# Mutating a minibinder against a GNAT family N-acetyltransferase

The target is a GNAT family N-acetyltransferase from Actinomycetes, possibly just one domain of it.

Target sequence: MAIPPSGEQETDPLSWFITDDPEVLRSEAGSFRPHLRLHRLDRLVRPDVAPPGAPRAATGDDRALLHDWCTRFVTEAGLLGADLDVFVDERLSQGGWRLWTVGDEPVAMAAMTSVVAGTARITPVYTLPGHRGRGHGSAVTAAVSQAALDAGAEHVLLFTDLADATSNSVYQRIGYRPVSDYRIVVP

Starting binder, 63 residues: MLIEFDSPDRVTLQFPDGNSWVEVPLDDDGELVPLKVRVRDDLEVSVSQDDDGDIVIVIRRRR

Co-folded model of the target and the binder:
Amino acid sequence: MAIPPSGEQETDPLSWFITDDPEVLRSEAGSFRPHLRLHRLDRLVRPDVAPPGAPRAATGDDRALLHDWCTRFVTEAGLLGADLDVFVDERLSQGGWRLWTVGDEPVAMAAMTSVVAGTARITPVYTLPGHRGRGHGSAVTAAVSQAALDAGAEHVLLFTDLADATSNSVYQRIGYRPVSDYRIVVP
Amino acid sequence: MLIEFDSPDRVTLQFPDGNSWVEVPLDDDGELVPLKVRVRDDLEVSVSQDDDGDIVIVIRRRR
Repeated sequence: MAIPPSGEQETDPLSWFITDDPEVLRSEAGSFRPHLRLHRLDRLVRPDVAPPGAPRAATGDDRALLHDWCTRFVTEAGLLGADLDVFVDERLSQGGWRLWTVGDEPVAMAAMTSVVAGTARITPVYTLPGHRGRGHGSAVTAAVSQAALDAGAEHVLLFTDLADATSNSVYQRIGYRPVSDYRIVVP
Repeated sequence: MLIEFDSPDRVTLQFPDGNSWVEVPLDDDGELVPLKVRVRDDLEVSVSQDDDGDIVIVIRRRR
């Protein structure tokens, strides 16, 4: 039973801001008022017991799946339709996507940005609804966090939505620590 | 919005338009200080800290 963690508790809500018009953001979200926590990876913690499955790097063969899952997240969150082609392809070109697979079926995804000035950000993180609460999201996040470290990142960062208290504890268990909290207001 | 860091002591939040960004400097002990924010020319931003210590970013269209 997937209980409390959903894939969305591990998703960076700022990853889906494709419009820079505050009127559109306020109008579309209605009550969309991001209350975010920045986390920085202190020391990646390997879980004592890994969930079933394994991580793999996504390739161009996975593009349609990645785009579909990103679309599902944007739709579930009530955000405006995003130009997800650029978002997906930028991360694909850098080898920045990881999928968690169970029996060769992908059940969760996470990505990293390129490493710029020693820093990479983990965004997005998504777990299929029927697979939430089983550790897949945290496992794929740990896998992509390791990939960021292997790529030379000195700082690995992610944002969580404070409205979802479950996501904060998930990332802290794999070695992220809170840095600061933000509220974004579009009057 | 994209998040980038220019250095280990700051965080950069960048909008997809490539011309708007928010920079969050970290001090020596990892505590964040008032943000540097850059937004598109037709937007303005104000940054404050509330009683709970949250950093509040208000973005609005310029007149």

No affinity measurements or experimental structures support what follows; both the structures and the outcomes are computed predictions.

The site combines target strands with nearby loops and helices. The binder's sixth strand pairs with the target's C-terminal strand, through backbone hydrogen bonds from binder Ile55, Ile57 and Ile59 to target Asp181, Arg183 and Val185. The binder's first strand lies against a patch that includes target Leu14, Thr119, Arg121, Leu157 and Phe159. Each mutant is made from and compared with the best design so far, called the parent.

## 1. Val56 to Lys

Changing binder Val56 to Lys reduces predicted binding, so the parent stays. This sixth-strand valine rests against target Arg183. The mutant cannot be placed reliably on the target, but repulsion between the new positive charge and that arginine is a plausible cause.

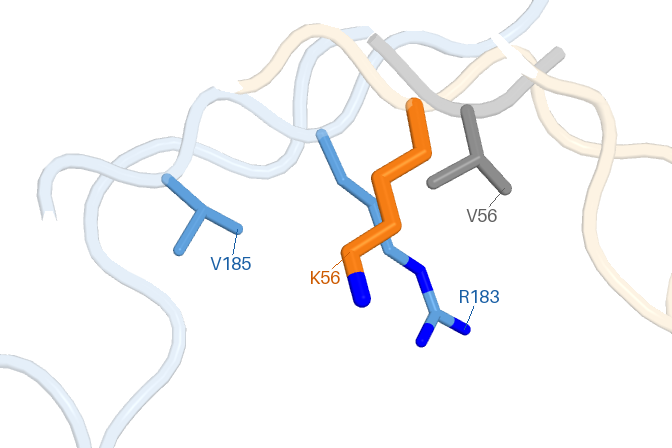
Binder Val56 to Lys near target Arg183 and Val185, with the old side chain gray, the new one orange and target residues blue. Only one of the repeated predictions is pictured each time, with dashes for its possible hydrogen bonds; a bond that most other predictions lack is treated as absent in the text.

## 2. Ser7 to Leu and Ile55 to Glu

This mutant combines binder Ser7 to Leu with Ile55 to Glu, and the predicted effect is negative. In the parent, first-strand Ser7 only grazes target Ala117, while Ile55 packs against target Tyr182. The new contacts are uncertain. A charged glutamate may be a poor partner for that aromatic ring, although either mutation could be responsible. Neither is kept.

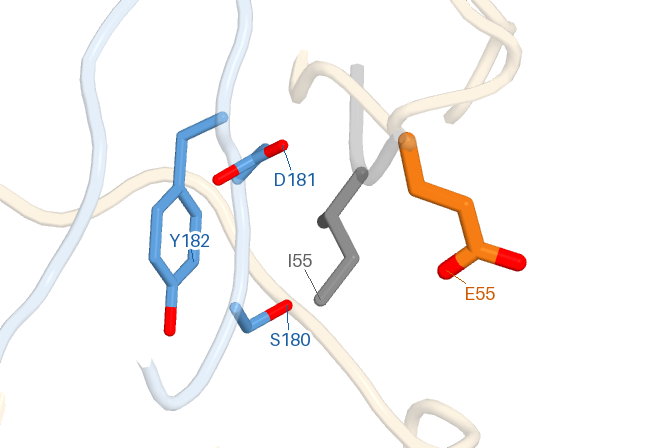
Binder Ile55 to Glu, overlaid on the parent's pose, near target Ser180, Asp181 and Tyr182.

## 3. Val22 to Ala

With binder Val22 changed to Ala, predicted binding is essentially unchanged, and the parent stays. This third-strand valine has no consistent contact with the target, which may be why shortening it matters little. The mutant's own position on the target is uncertain.

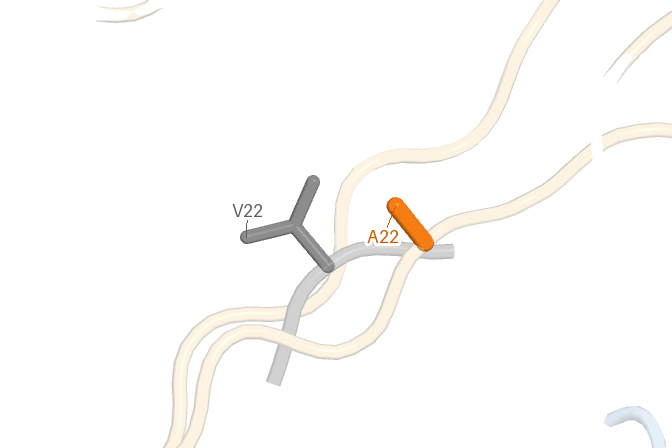
Binder Val22 to Ala, with no target residue close enough to draw.

## 4. Ile3 to Asn and Ile55 to Leu

Together, binder Ile3 to Asn and Ile55 to Leu are predicted to destabilize the complex, and both are dropped. First-strand Ile3 sits against target Leu14, Arg121 and Phe159, largely nonpolar surroundings that probably suit an amide poorly. Leucine at binder position 55 remains hydrophobic but branches differently, which could alter the fit with target Tyr182. There is no dependable mutant structure, and the two effects cannot be separated.

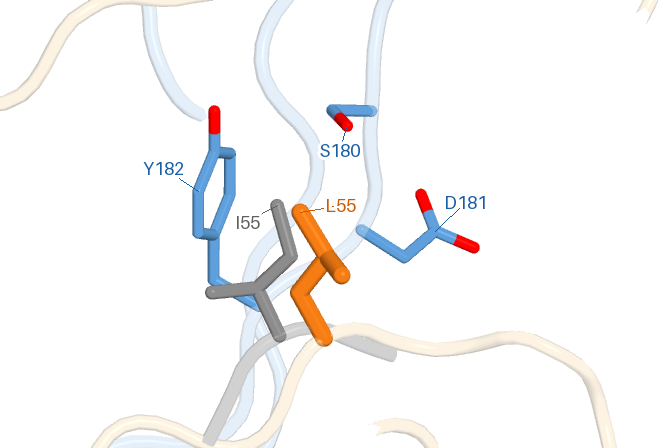
Binder Ile55 to Leu beside target Ser180, Asp181 and Tyr182.

## 5. Leu32 to Phe

Binder Leu32 to Phe has a roughly neutral predicted effect and is not carried forward. The leucine lies in a loop and just brushes target Ser180. Where the ring would sit is unresolved, but such a peripheral position may offer little to a larger side chain.

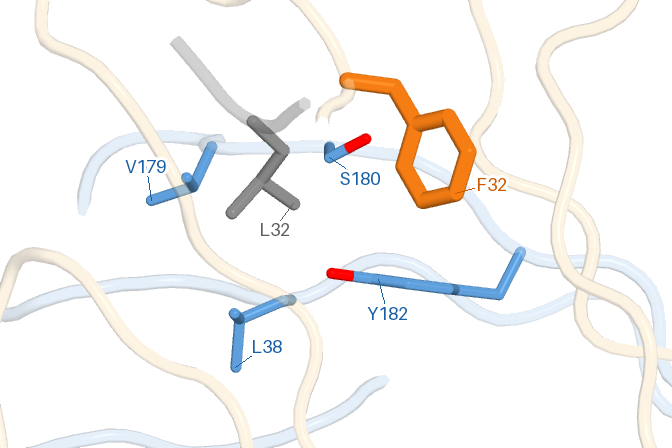
Binder Leu32 to Phe, overlaid on the parent's pose, with target Leu38, Val179, Ser180 and Tyr182.

## 6. Phe5 to Ala and Ser48 to His

When binder Phe5 to Ala is paired with Ser48 to His, predicted binding is improved, and this mutant becomes the parent. First-strand Phe5 contacts target Thr119 and Leu157, whereas the alanine contacts target Leu38 and Leu157. The binder shifts, bringing its Ile3 against target Leu36 and its Val11 against target Tyr182.

Removing the bulky ring may let the strand settle into a better fit. Binder position 48, in the fifth strand, makes no lasting target contact before or after, but a contribution from the histidine cannot be excluded.

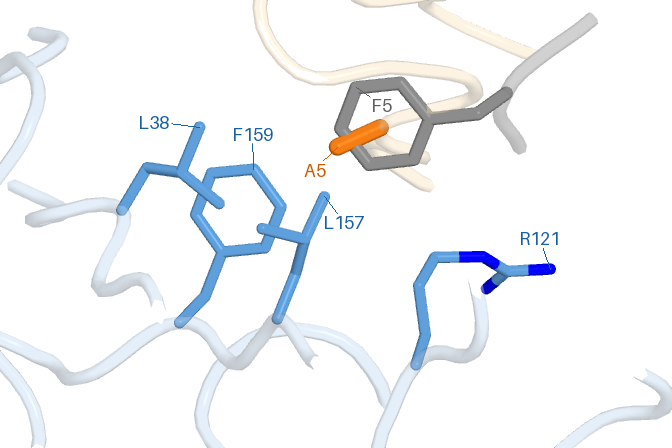
Binder Phe5 to Ala, with the old binder overlaid on the new pose, near target Leu38, Arg121, Leu157 and Phe159.

## 7. Glu4 to Trp and Ile55 to Trp

The predicted effect of binder Glu4 to Trp plus Ile55 to Trp is strongly negative, so the parent stays. First-strand Glu4 forms a salt bridge with target Arg121, which uncharged tryptophan cannot replace. At binder position 55, the large ring might crowd target Tyr182 and disturb the strand pairing. Both explanations are inferences, since no reliable arrangement emerges for the mutant.

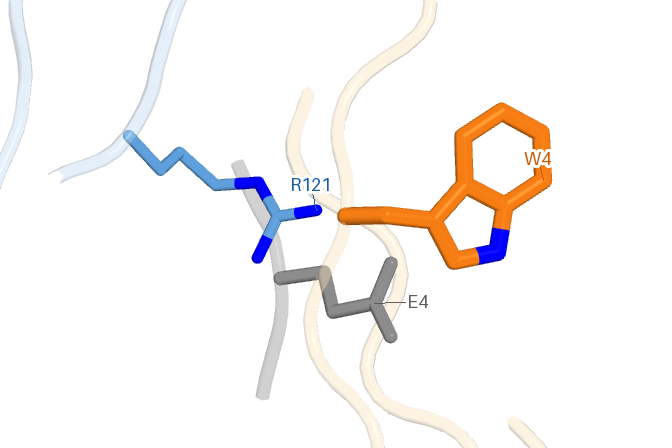
Binder Glu4 to Trp, overlaid on the parent's pose, beside target Arg121.

## 8. Pro8 to Gly and Leu26 to Ser

Binder Pro8 to Gly with Leu26 to Ser greatly reduces predicted binding, and neither is kept. Both lie in loops, with Pro8 touching target His155 and Leu26 touching target Leu38 and Tyr182. The mutant's placement is unclear. Each mutation removes nonpolar surface, and glycine also frees a backbone that proline restrains, so lost packing and added flexibility could both contribute.

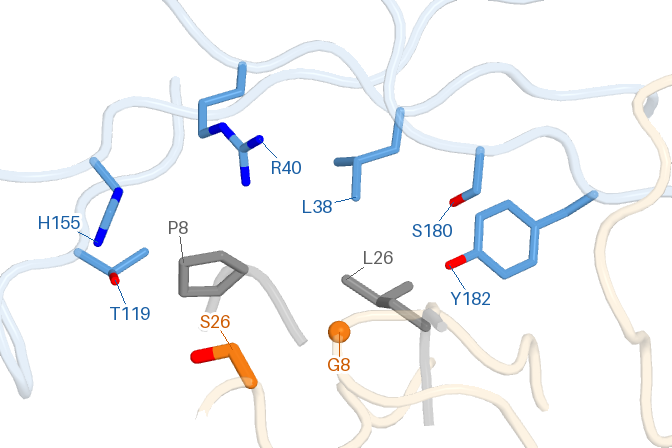
Binder Leu26 to Ser and Pro8 to Gly, overlaid on the parent's pose, with target Leu38, Arg40, Thr119, His155, Ser180 and Tyr182.

## 9. Ile55 to Val and Val58 to Tyr

Changing binder Ile55 to Val and Val58 to Tyr is predicted to destabilize the complex, so the parent is retained. These sixth-strand residues lie against target Tyr182 and Pro187, respectively. One side chain shrinks while the other grows, and either could spoil the fit, though the new contacts cannot be assigned with confidence.

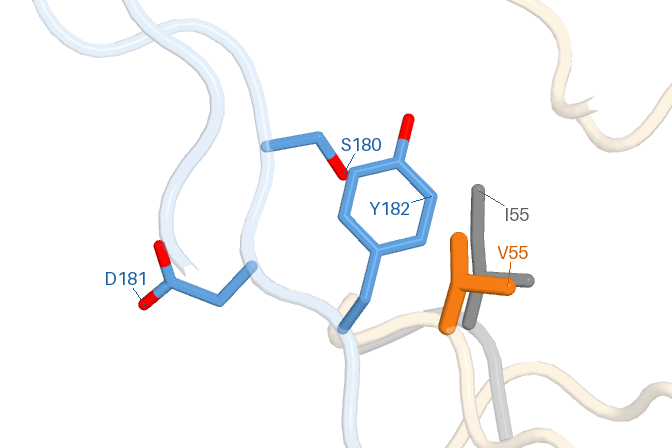
Binder Ile55 to Val near target Ser180, Asp181 and Tyr182.

## 10. Ile59 to Ala and Arg61 to Gln

For binder Ile59 to Ala with Arg61 to Gln, predicted binding is sharply reduced, and the pair is discarded. Ile59 touches target Pro22 and forms a backbone hydrogen bond with target Val185, while Arg61 only skims target Glu23. Alanine may leave too little side chain to support this end of the strand. However, the mutant has no trustworthy pose, and losing the positive charge may also matter.

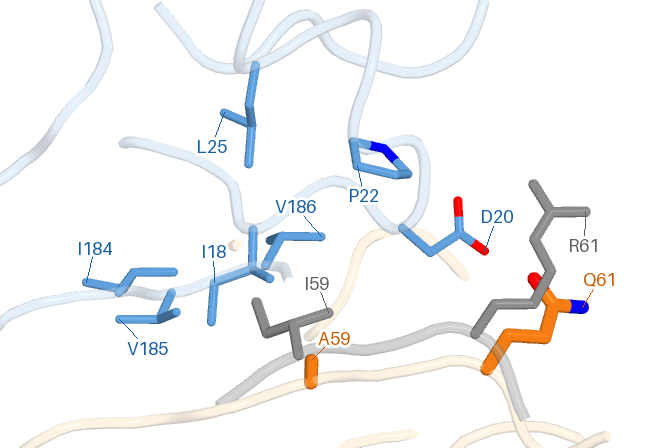
Binder Ile59 to Ala and Arg61 to Gln among target Ile18, Asp20, Pro22, Leu25, Ile184, Val185 and Val186.

## 11. Ile55 to Val

On its own, binder Ile55 to Val has a negative predicted effect, so isoleucine stays. Valine keeps the backbone hydrogen bonds to target Asp181 and Arg183 and still meets target Tyr182. Yet the binder moves: its Val24 gains contact with target Tyr182, and its Ala5 leaves target Leu38. This suggests that a single methylene group here helps set how the whole binder sits.

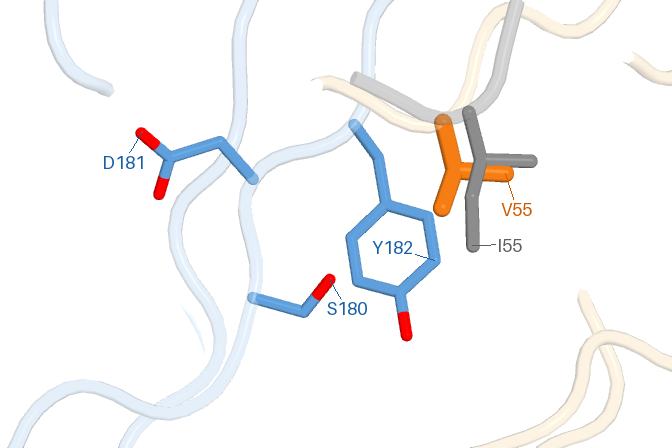
Binder Ile55 to Val alongside target Ser180, Asp181 and Tyr182.

## 12. Arg40 to Met and Asp50 to Asn

Binder Arg40 to Met and Asp50 to Asn together reduce predicted binding and are not kept. In the parent, loop residue Arg40 forms a salt bridge with target Asp20 and hydrogen-bonds to its backbone, while fifth-strand Asp50 pairs with target Arg183. The mutant's geometry is uncertain, but neutral side chains cannot form salt bridges, and losing either could explain the result.

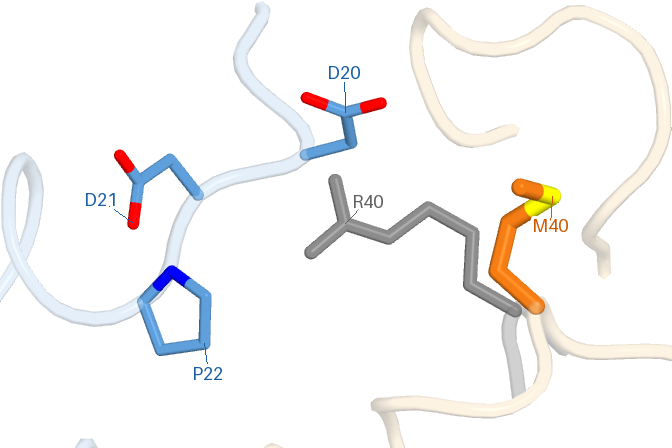
Binder Arg40 to Met, overlaid on the parent's pose, near target Asp20, Asp21 and Pro22.

## 13. Ile3 to Leu and Leu26 to Val

The combination of binder Ile3 to Leu and Leu26 to Val is predicted to stabilize the complex greatly, making this the new parent. Leu3 keeps the isoleucine's contacts with target Leu36 and Phe159 and also reaches target Tyr182. Val26 gives up the leucine's contacts with target Leu38 and Tyr182. As the pose adjusts, binder Asp6 gains a backbone hydrogen bond to target Thr119, and binder Pro8 meets target Arg40 and Leu157.

A reshaped side chain at position 3 and a shorter one at 26 may together seat the first strand better. Neither mutation is tested alone, so the gain belongs to the pair.

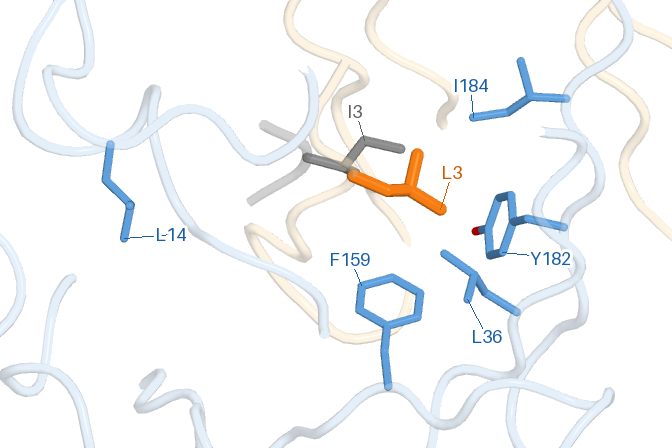
Binder Ile3 to Leu among target Leu14, Leu36, Phe159, Tyr182 and Ile184.

## 14. Ile59 to Val

Binder Ile59 to Val has a positive predicted effect and is carried forward. Both residues make the backbone hydrogen bond to target Val185, and elsewhere binder Val11 loses contact with target Phe159. These contacts do not explain the gain. Unlike the alanine tried earlier, valine trims the side chain while keeping the beta branching that generally suits a strand.

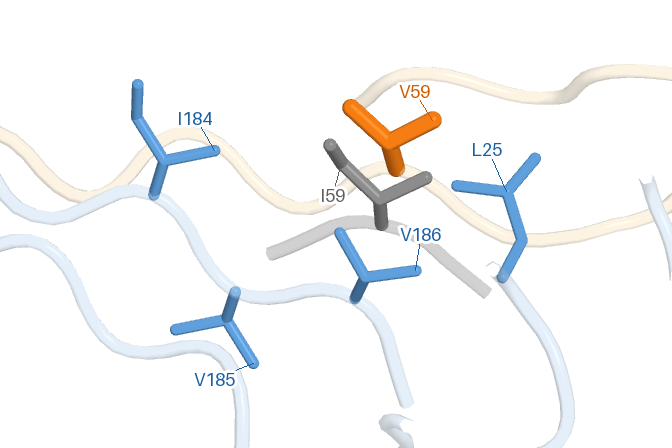
Binder Ile59 to Val near target Leu25, Ile184, Val185 and Val186.

## 15. Pro34 to Ile

After binder Pro34 is changed to Ile, predicted binding is greatly reduced, so proline stays. Neither residue at this loop position holds a contact with the target. Nevertheless the binder shifts, its Pro8 leaving target Leu157 and its Val11 returning to target Phe159. The effect seems indirect, perhaps because proline maintains a loop shape that positions the binding face.

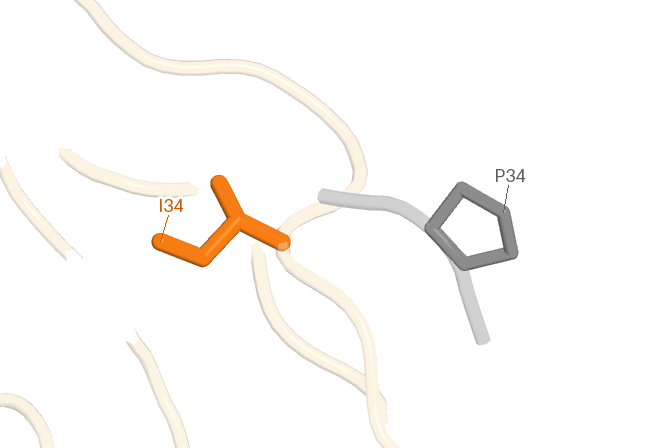
Binder Pro34 to Ile, with the old binder overlaid on the new pose and no target residue near enough to draw.

## 16. Ala5 to Pro and Leu35 to Ala

Binder Ala5 to Pro with Leu35 to Ala is predicted to destabilize the complex, and the parent stays. Ala5 nestles against target Leu38, Leu157 and Phe159, whereas the proline contacts target Val116 in a shifted pose. Binder Leu3 loses target Phe159 and Tyr182, and the salt bridge to target Arg121 passes from binder Glu4 to Asp6. Binder Val11 picks up target Leu38 and Phe159.

Proline lacks a backbone NH and may distort the first strand. Binder loop position 35 has no steady target contact in either design, but shortening it could affect the fold.

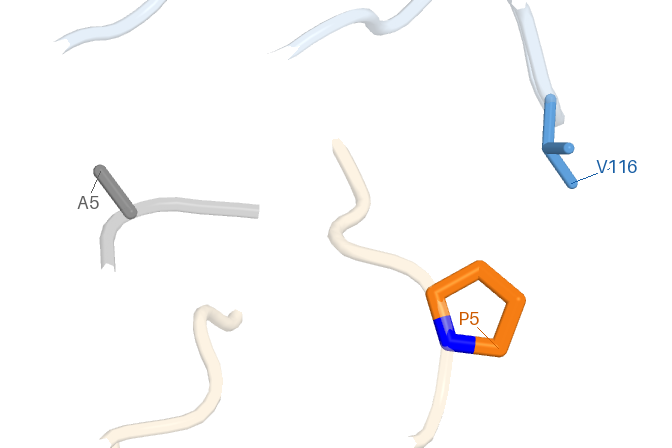
Binder Ala5 to Pro, with the old binder overlaid on the new pose, beside target Val116.

## 17. Ser7 to Ala and Arg63 to Gln

With binder Ser7 to Ala and Arg63 to Gln, the predicted effect is strongly negative, and neither is kept. Ser7 lightly touches target Leu38, Thr119 and Leu157. The alanine has no persistent target contact, nor does either residue at the binder's C-terminus. The mutant adopts a different pose, which these small local changes do not explain.

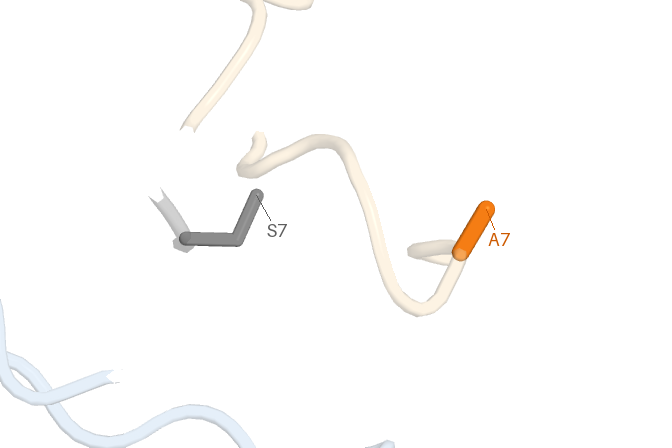
Binder Ser7 to Ala, with the old binder overlaid on the new pose and no target residue within drawing range.

## The resulting design

The best design is mutant 14, which carries Ile3 to Leu, Phe5 to Ala, Leu26 to Val, Ser48 to His and Ile59 to Val. Its predicted binding is greatly improved over the start, and its interface is modelled with confidence.

Final binder: MLLEADSPDRVTLQFPDGNSWVEVPVDDDGELVPLKVRVRDDLEVSVHQDDDGDIVIVVRRRR

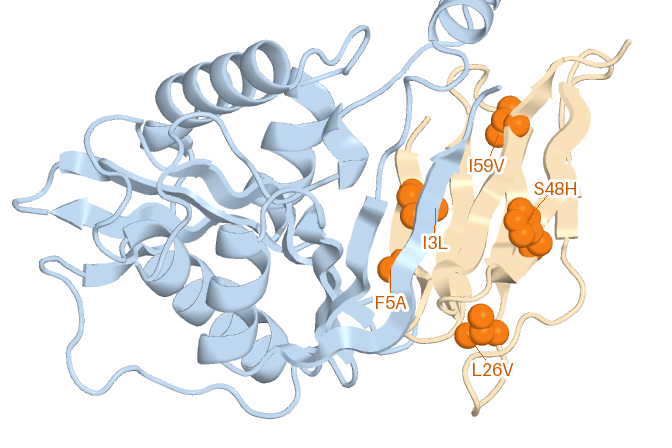
The whole final complex, with the target pale blue, the binder pale orange and side chains that differ from the start as orange spheres.

## What this target wants from a binder

The predictions favor a binder strand that pairs with target Asp181, Arg183 and Val185 and carries beta-branched hydrophobic side chains at positions 55 to 59. Size preferences are local: single mutations favor isoleucine over valine at 55, against target Tyr182, and the reverse at 59.

They also favor a first strand fitted closely to target Leu36, Leu38, Leu157 and Phe159. The best arrangement has leucine at binder position 3, a small alanine at 5 and proline at 8, with valine at 26, although this evidence comes from paired mutations. Acidic binder residues Glu4 and Asp50 complement target Arg121 and Arg183, respectively.

The predictions argue against lysine at binder position 56, beside target Arg183. Paired mutants also suggest avoiding a polar residue at 3, proline at 5, charge or great bulk at 55, alanine at 59 and the removal of salt bridges. Finally, they favor keeping binder Pro34 and leaving the Ser7 and Arg63 pair intact, since residues with little or no target contact can still matter greatly to predicted binding.